Q: What are the two sequences?

A: The target is the Por secretion system C-terminal sorting domain from Raineya orbicola: MYNPVLENWAVERVYPNPAQNKANIDLVALFDENYTIKLFNLQGIEMYEQKGSINKGFNQIEVQFGNNLPKGTYLLLLTTPSQMYQHKLIVQ

The starting binder is a nanobody: QVQLVESGGGLVQPGGRLRLSCAASGFTGLIVRMQWYRQSPGTERELVAAIIINSGSTDYGDSVKGRFTISRDNAKTTVYLEMNSLKPEDTATYYCSAVTFEARYWGRGTQVTVSS

Backbone model:
């Protein structure tokens, strides 16, 4: 018997974009998982990493990358063991 | 016509080994990260291994650490998964995936069956 794929969580929005020193991720999850967030620059170099927990229900994750991140376009990659989510983030 | 094409799956005895390949083609932008996920019927998809294409930095799921190795070719267009000491629990469809600034991409998967 085959069961369908379950996605644990879904991102509702990432804001502000453009951002200055932080951004928020709003998401809803079916069960708890630990996450990793990374920001990569246009050359594919990791410039920031943050880890934390996703809890069942609504989550607002504050990505606090700070004032030292150079202005530009970044790939925001949110991962857990079950799935991943990517977003283009502009830092100004 | 972005494509991720997996190969190398099959039937193997416990304790055996397999090498999976994933060839990326048709990408116009930078591939930042490639990964292998697996799924058995009735289970959630789970991360097996990932590699950051530029740096070569790797990450592994807890259940495969020490047994599986992800790597990439010099051209950075193909990633490999070397699977050693295979167990029946490793039986799954293995999916290649890639992340760019614009999107996430998935291959159609290759079946690995470890017969007890």

Numbering runs sequentially along each chain rather than following an antibody scheme. All structures and binding effects here are computed, not measured.

Q: What is the site like?

A: The target's strands present hydrophobic F40, L75, L77 and M84, alongside K38, Y85, Q86 and K88. Its loops add N41 through E46, and P81. The nanobody starts out touching this surface with all three CDRs and some framework residues.

Q: Round 1 makes the binder substitutions V32I, S97N and V99T. What happens?

A: The variant ranks far lower, with no reliable pose. In the starting design, V32 rests on target F40 and L75, V99 lies against target L77, M84 and Q86, and S97 only grazes target M84. Threonine may be too polar for that hydrophobic patch, though any of the three could be responsible.

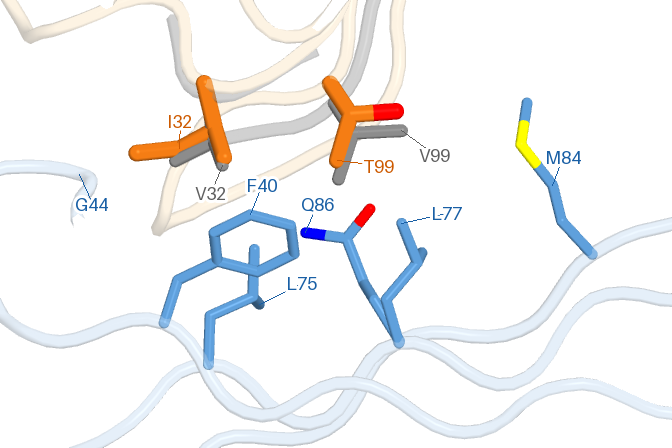
V99T and V32I near target F40, L75, L77 and M84, with old side chains gray, new ones orange and target residues blue. In every panel, a dashed line is a polar contact in that particular model; the description keeps to bonds found in a majority of the models.

Q: Round 2 tries R33I, T100K and R104G. How does it fare?

A: It too ranks far lower, and its placement is uncertain. In the incumbent, the best design so far, R33 touches target L77, T100 brushes target L75 and Q86, and R104 runs along target M84, Y85 and Q86. Glycine leaves no side chain to cover that strand, which may contribute.

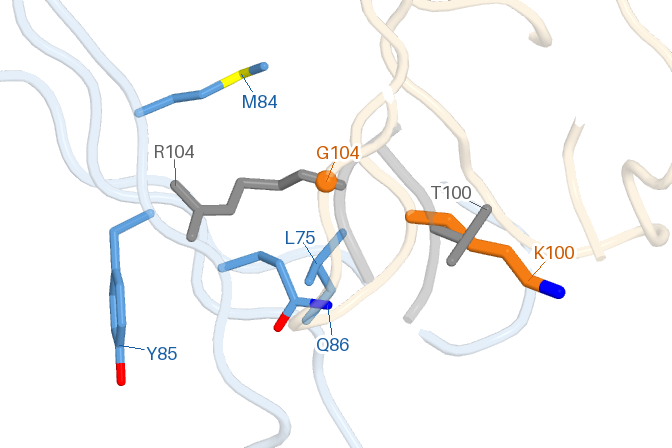
R104G and T100K overlaid on the earlier pose, beside target L75, M84, Y85 and Q86.

Q: And R104Q by itself in round 3?

A: This variant is predicted to bind more tightly and becomes the incumbent. In CDR3, glutamine keeps arginine's packing on target M84 and the hydrogen bond to its backbone, while giving up Y85 and Q86. A shorter, neutral side chain may suit this partly hydrophobic spot better. Elsewhere, binder E44 gains a hydrogen bond to target N8, and binder I52 reaches target K38.

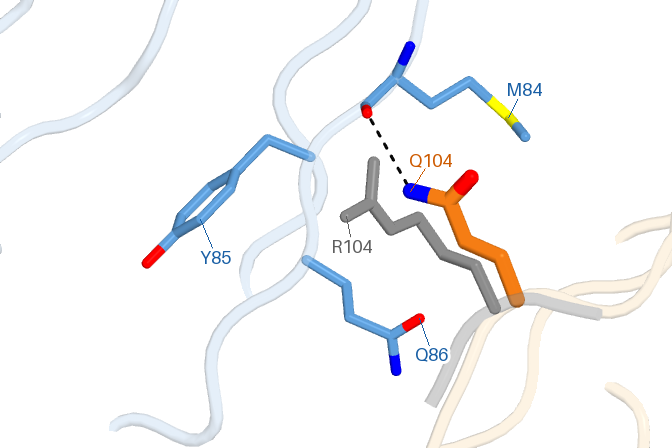
R104Q beside target M84, Y85 and Q86.

Q: What comes of I52Q, A103G and Q104L in round 4?

A: The modelled interaction gets stronger, and all three are carried forward. In CDR2, I52 lies against target K38 and F40; glutamine stays on F40 and adds hydrogen bonds to target K38 and E46, its amide being able to both accept and donate. L104 gives up the backbone hydrogen bond but packs against target M84 and Q86. Position 103 hardly meets the target either way. No one substitution can take the credit.

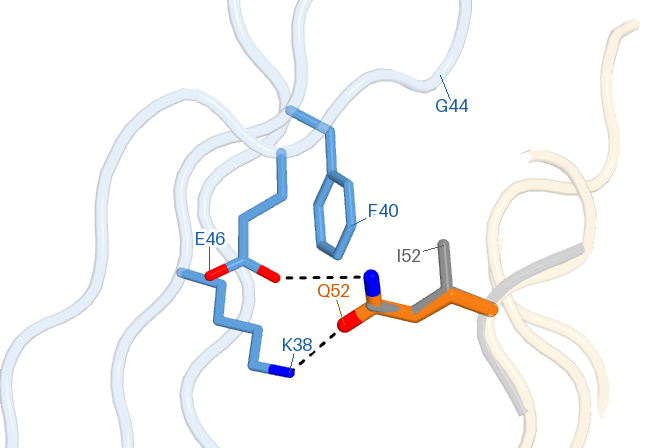
I52Q among target K38, F40, G44 and E46.

Q: Round 5 pairs L30N with R33Y in CDR1. What is the result?

A: Binding is predicted to be weaker. L30 leans on target Q43, whereas asparagine only skims target L42. Tyrosine keeps arginine's contact with target L77 and adds F40, but binder Q52 loses its hydrogen bond to target K38. The added aromatic contact apparently does not make up for the other changes.

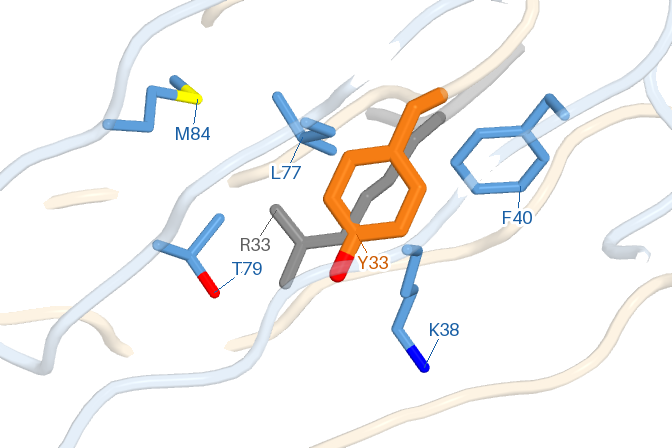
R33Y near target K38, F40, L77 and M84.

Q: How about V32M, R33Y and V99W in round 6?

A: The design ranks far lower, and no dependable pose emerges. V32, R33 and V99 sit over target F40, L75 and L77. Since Y33 still allows a pose in round 5, crowding by the larger methionine or tryptophan is a plausible cause.

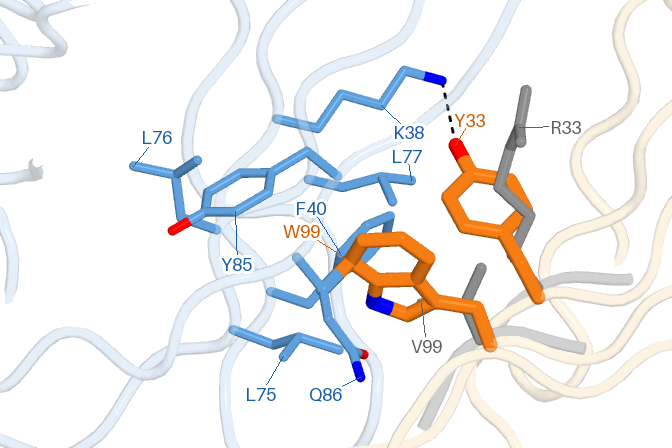
V99W and R33Y near target F40, L75, L77 and Q86.

Q: Round 7 brings L30I, R33V and G103S. Where does it rank?

A: About level with the incumbent, which stays. Isoleucine touches target Q43 as leucine does, and position 103 remains marginal. Residue 33 moves its contact from target L77 to F40. Binder V32 gains target G44 and L75, while binder Q52 loses its bond to target K38, so gains and losses may cancel.

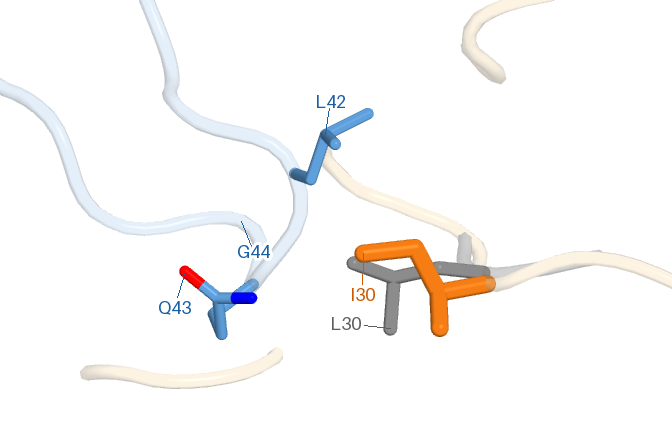
L30I beside target L42, Q43 and G44.

Q: What do R33V, Q52K and N54Y do in round 8?

A: They rank far lower, leaving the pose in doubt. V33 is tolerated in round 7, so suspicion falls on CDR2. Lysine cannot accept Q52's hydrogen bond from target K38 and shares that residue's charge. Tyrosine replaces the small amide with which N54 bonds to the backbone of target Q43.

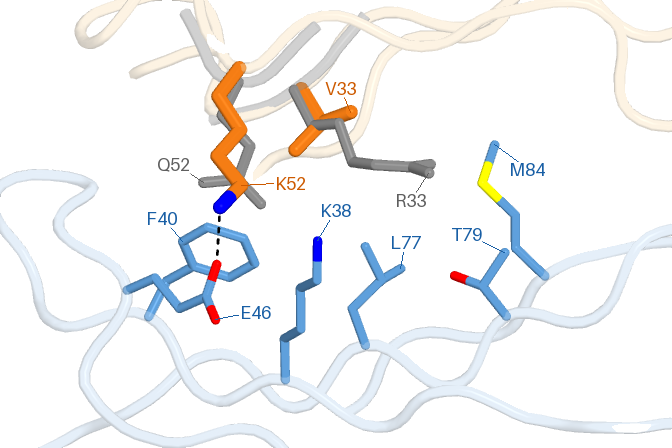
Q52K and R33V near target K38, F40, E46 and L77.

Q: And L30W, G103I and L104E in round 9?

A: This variant also ranks far lower, without a trustworthy pose. Glutamate introduces a charge where L104 covers target M84 and Q86. The other two add bulk, at L30's contact with target Q43 and at a glycine that just brushes target Q86. Their effects cannot be separated.

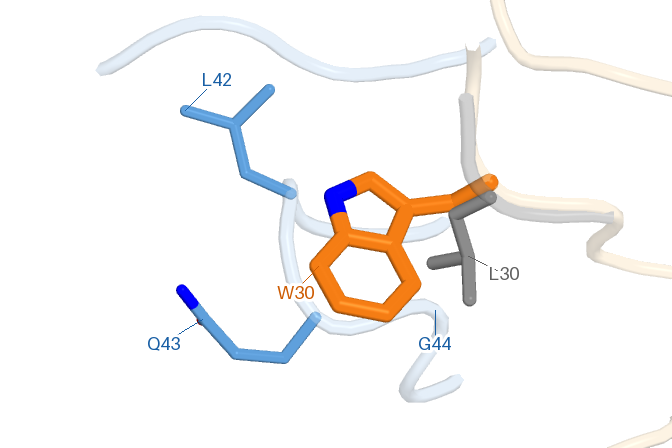
L30W overlaid on the earlier pose, beside target L42, Q43 and G44.

Q: Round 10 tests Q52I, T100D and G103A. What changes?

A: Predicted binding is essentially unchanged, so the incumbent remains. I52 swaps the hydrogen bonds to target K38 and E46 for packing on K38, still touching F40. D100 keeps threonine's backbone hydrogen bond to target Q86, position 103 stays peripheral, and binder E102 gains a salt bridge with target K88. With positions 52 and 103 both reverted, L104 may account for round 4's gain, though D100 could be compensating.

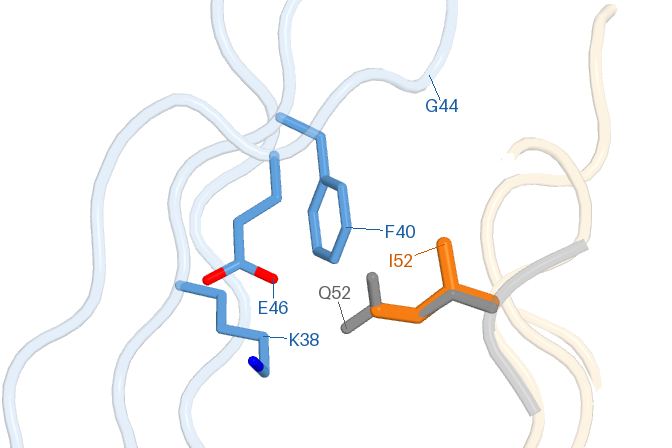
Q52I among target K38, F40, G44 and E46.

Q: What about L30V with F101Y in round 11?

A: The pair ranks far lower and yields no convincing pose. In CDR3, F101 nestles among target N41, L42, T73, Y74 and L75, with its backbone bonded to target Q86. That niche may have no room or partner for tyrosine's hydroxyl, although shortening L30 against target Q43 could also matter.

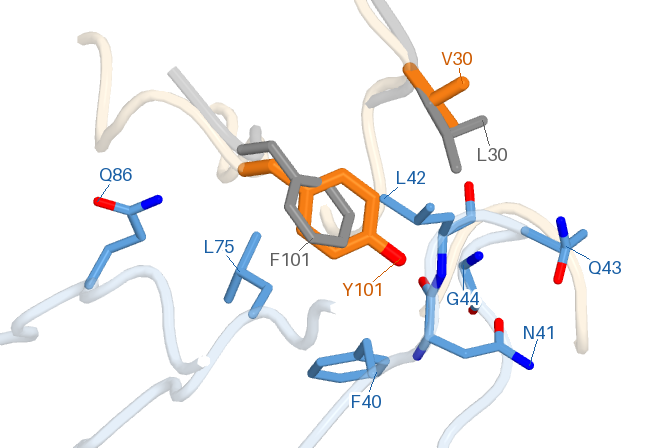
F101Y and L30V overlaid on the earlier pose, near target N41, L42, Q43, L75 and Q86.

Q: Round 12 combines R33T and L104I. How does that go?

A: Tighter binding is predicted, making this the new incumbent. T33 touches target F40 instead of L77. I104 keeps target M84 and Q86 and adds Y85, so its branched shape may fit the strand better. Target K38 loses its hydrogen bond with binder Q52 but forms a salt bridge with binder D59. Either substitution could be behind the gain.

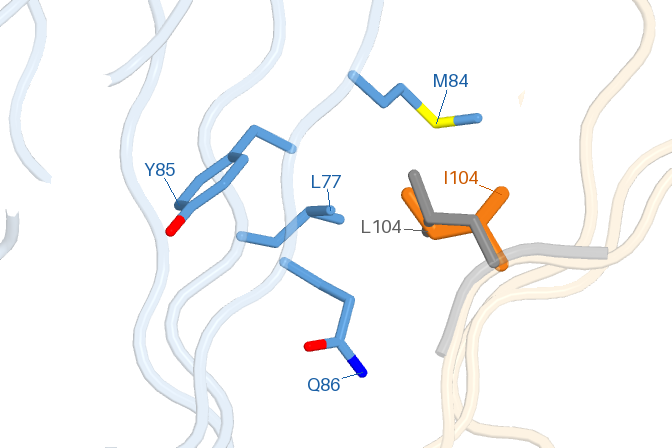
L104I beside target L77, M84, Y85 and Q86.

Q: And T33N with I104M in round 13?

A: The modelled interaction gets weaker. Residue 33 shifts from target F40 back to L77, and methionine loses target Y85. Binder Y37, in the framework, also loses a hydrogen bond to the backbone of target T80. Compact, branched side chains may hold this arrangement better.

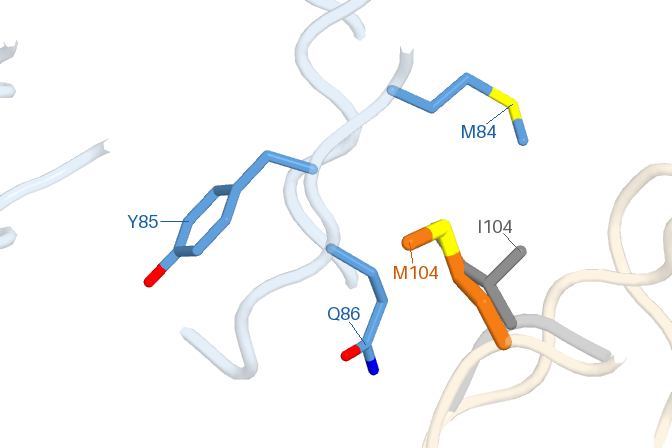
I104M beside target M84, Y85 and Q86.

Q: Round 14 makes just S97K. What follows?

A: It is predicted to bind much more weakly. Serine and lysine both only graze target M84, so the direct contact does not explain it. Binder Y37 loses target Q83 and its bond to target T80, suggesting that the long, charged side chain disturbs the neighbouring framework contacts.

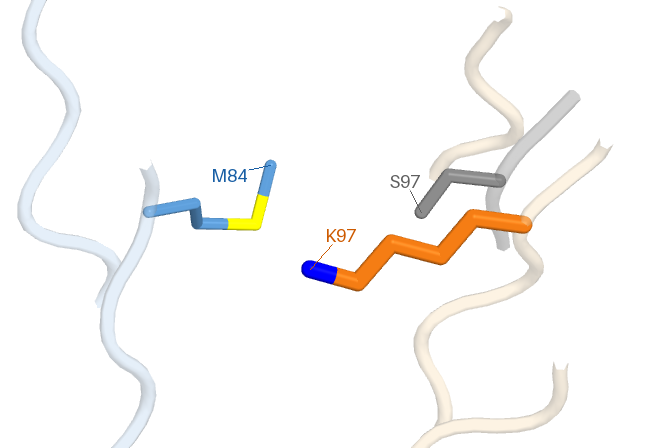
S97K near target M84.

Q: What happens with L30H, T33V and Q52K in round 15?

A: The design ranks far lower. Histidine only skims the target loop where L30 rests on Q43, while V33 keeps target F40. K52 turns the hydrogen bond with target E46 into a salt bridge but sits close to the positive target K38. Repulsion would fit round 8 as well, though neither round isolates it.

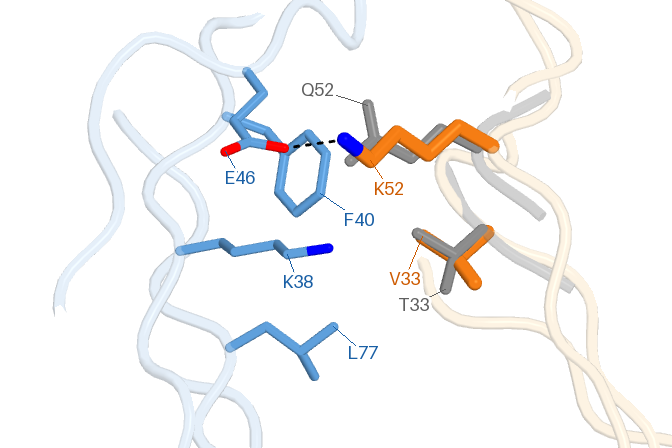
Q52K and T33V near target K38, F40, E46 and L77.

Q: Round 16 introduces T100K, F101V and I104M. What is the outcome?

A: Predicted binding is much weaker. Valine keeps only target L42 and K88 from F101's niche, and both positions 100 and 101 lose their backbone hydrogen bonds to target Q86. M104 retains isoleucine's contacts here, so losing the ring and those bonds is the likelier cause.

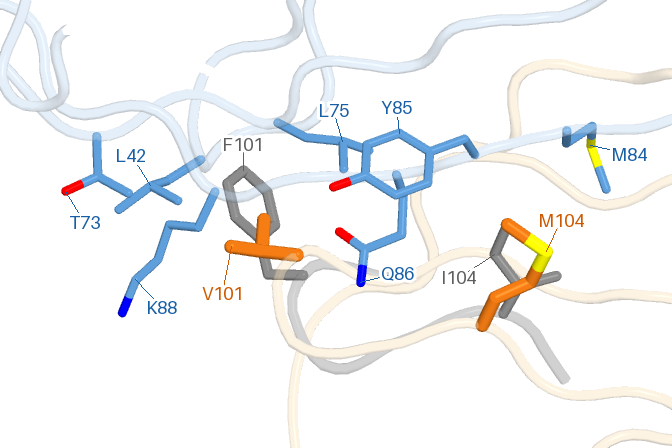
F101V and I104M near target L42, T73, L75, M84, Q86 and K88.

Q: And Q35L with T100Q in round 17?

A: This variant ranks lower. In CDR1, leucine touches target M84 just as Q35 does. Q100 loses threonine's backbone hydrogen bond to target Q86, and binder T33 comes away from target F40. As with lysine, a longer side chain at 100 may unsettle CDR3.

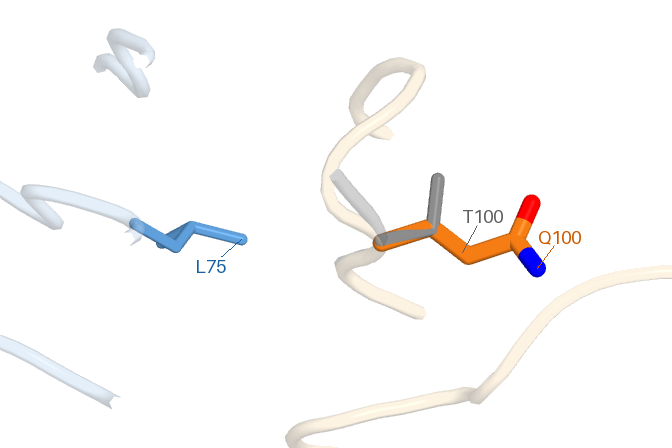
T100Q near target L75.

Q: Which design is best overall?

A: The one from round 12, which ranks far higher than the start and has a confidently predicted interface. It carries R33T, I52Q, A103G and R104I: QVQLVESGGGLVQPGGRLRLSCAASGFTGLIVTMQWYRQSPGTERELVAAIQINSGSTDYGDSVKGRFTISRDNAKTTVYLEMNSLKPEDTATYYCSAVTFEGIYWGRGTQVTVSS

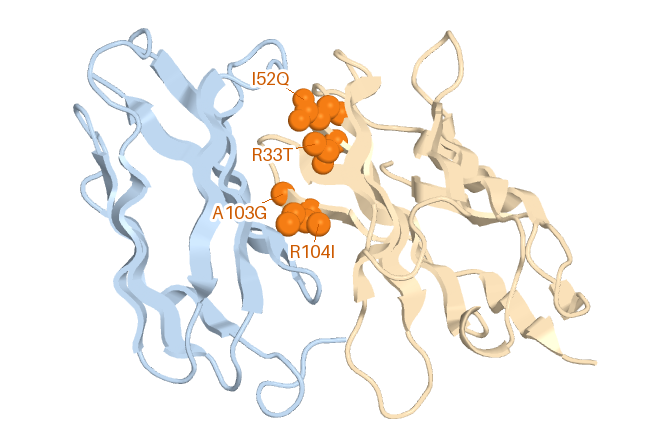
The whole final complex, with the target pale blue, the binder pale orange and side chains that differ from the start as orange spheres.

Q: What does this target want from a binder?

A: The predictions favor a CDR3 with phenylalanine at 101, filling the niche by target L42 and L75, and a short residue at 100, with both backbones bonded to target Q86. They favor valine at 99 over target L75, L77 and M84, and an uncharged residue at 104, with isoleucine in the best design.

Around target F40, they favor compact residues at binder positions 32 and 33, and glutamine or isoleucine at 52. Binder L30 and N54 hold target Q43, D59 pairs with target K38, and framework Y37, L47 and W106 support the stretch from target T80 to M84.

The clearest thing to avoid is lysine at binder position 97. Lysine at 52, long side chains at 100, charge at 104 and replacements for V99 or F101 also look unfavorable, though that evidence comes mostly from combined substitutions.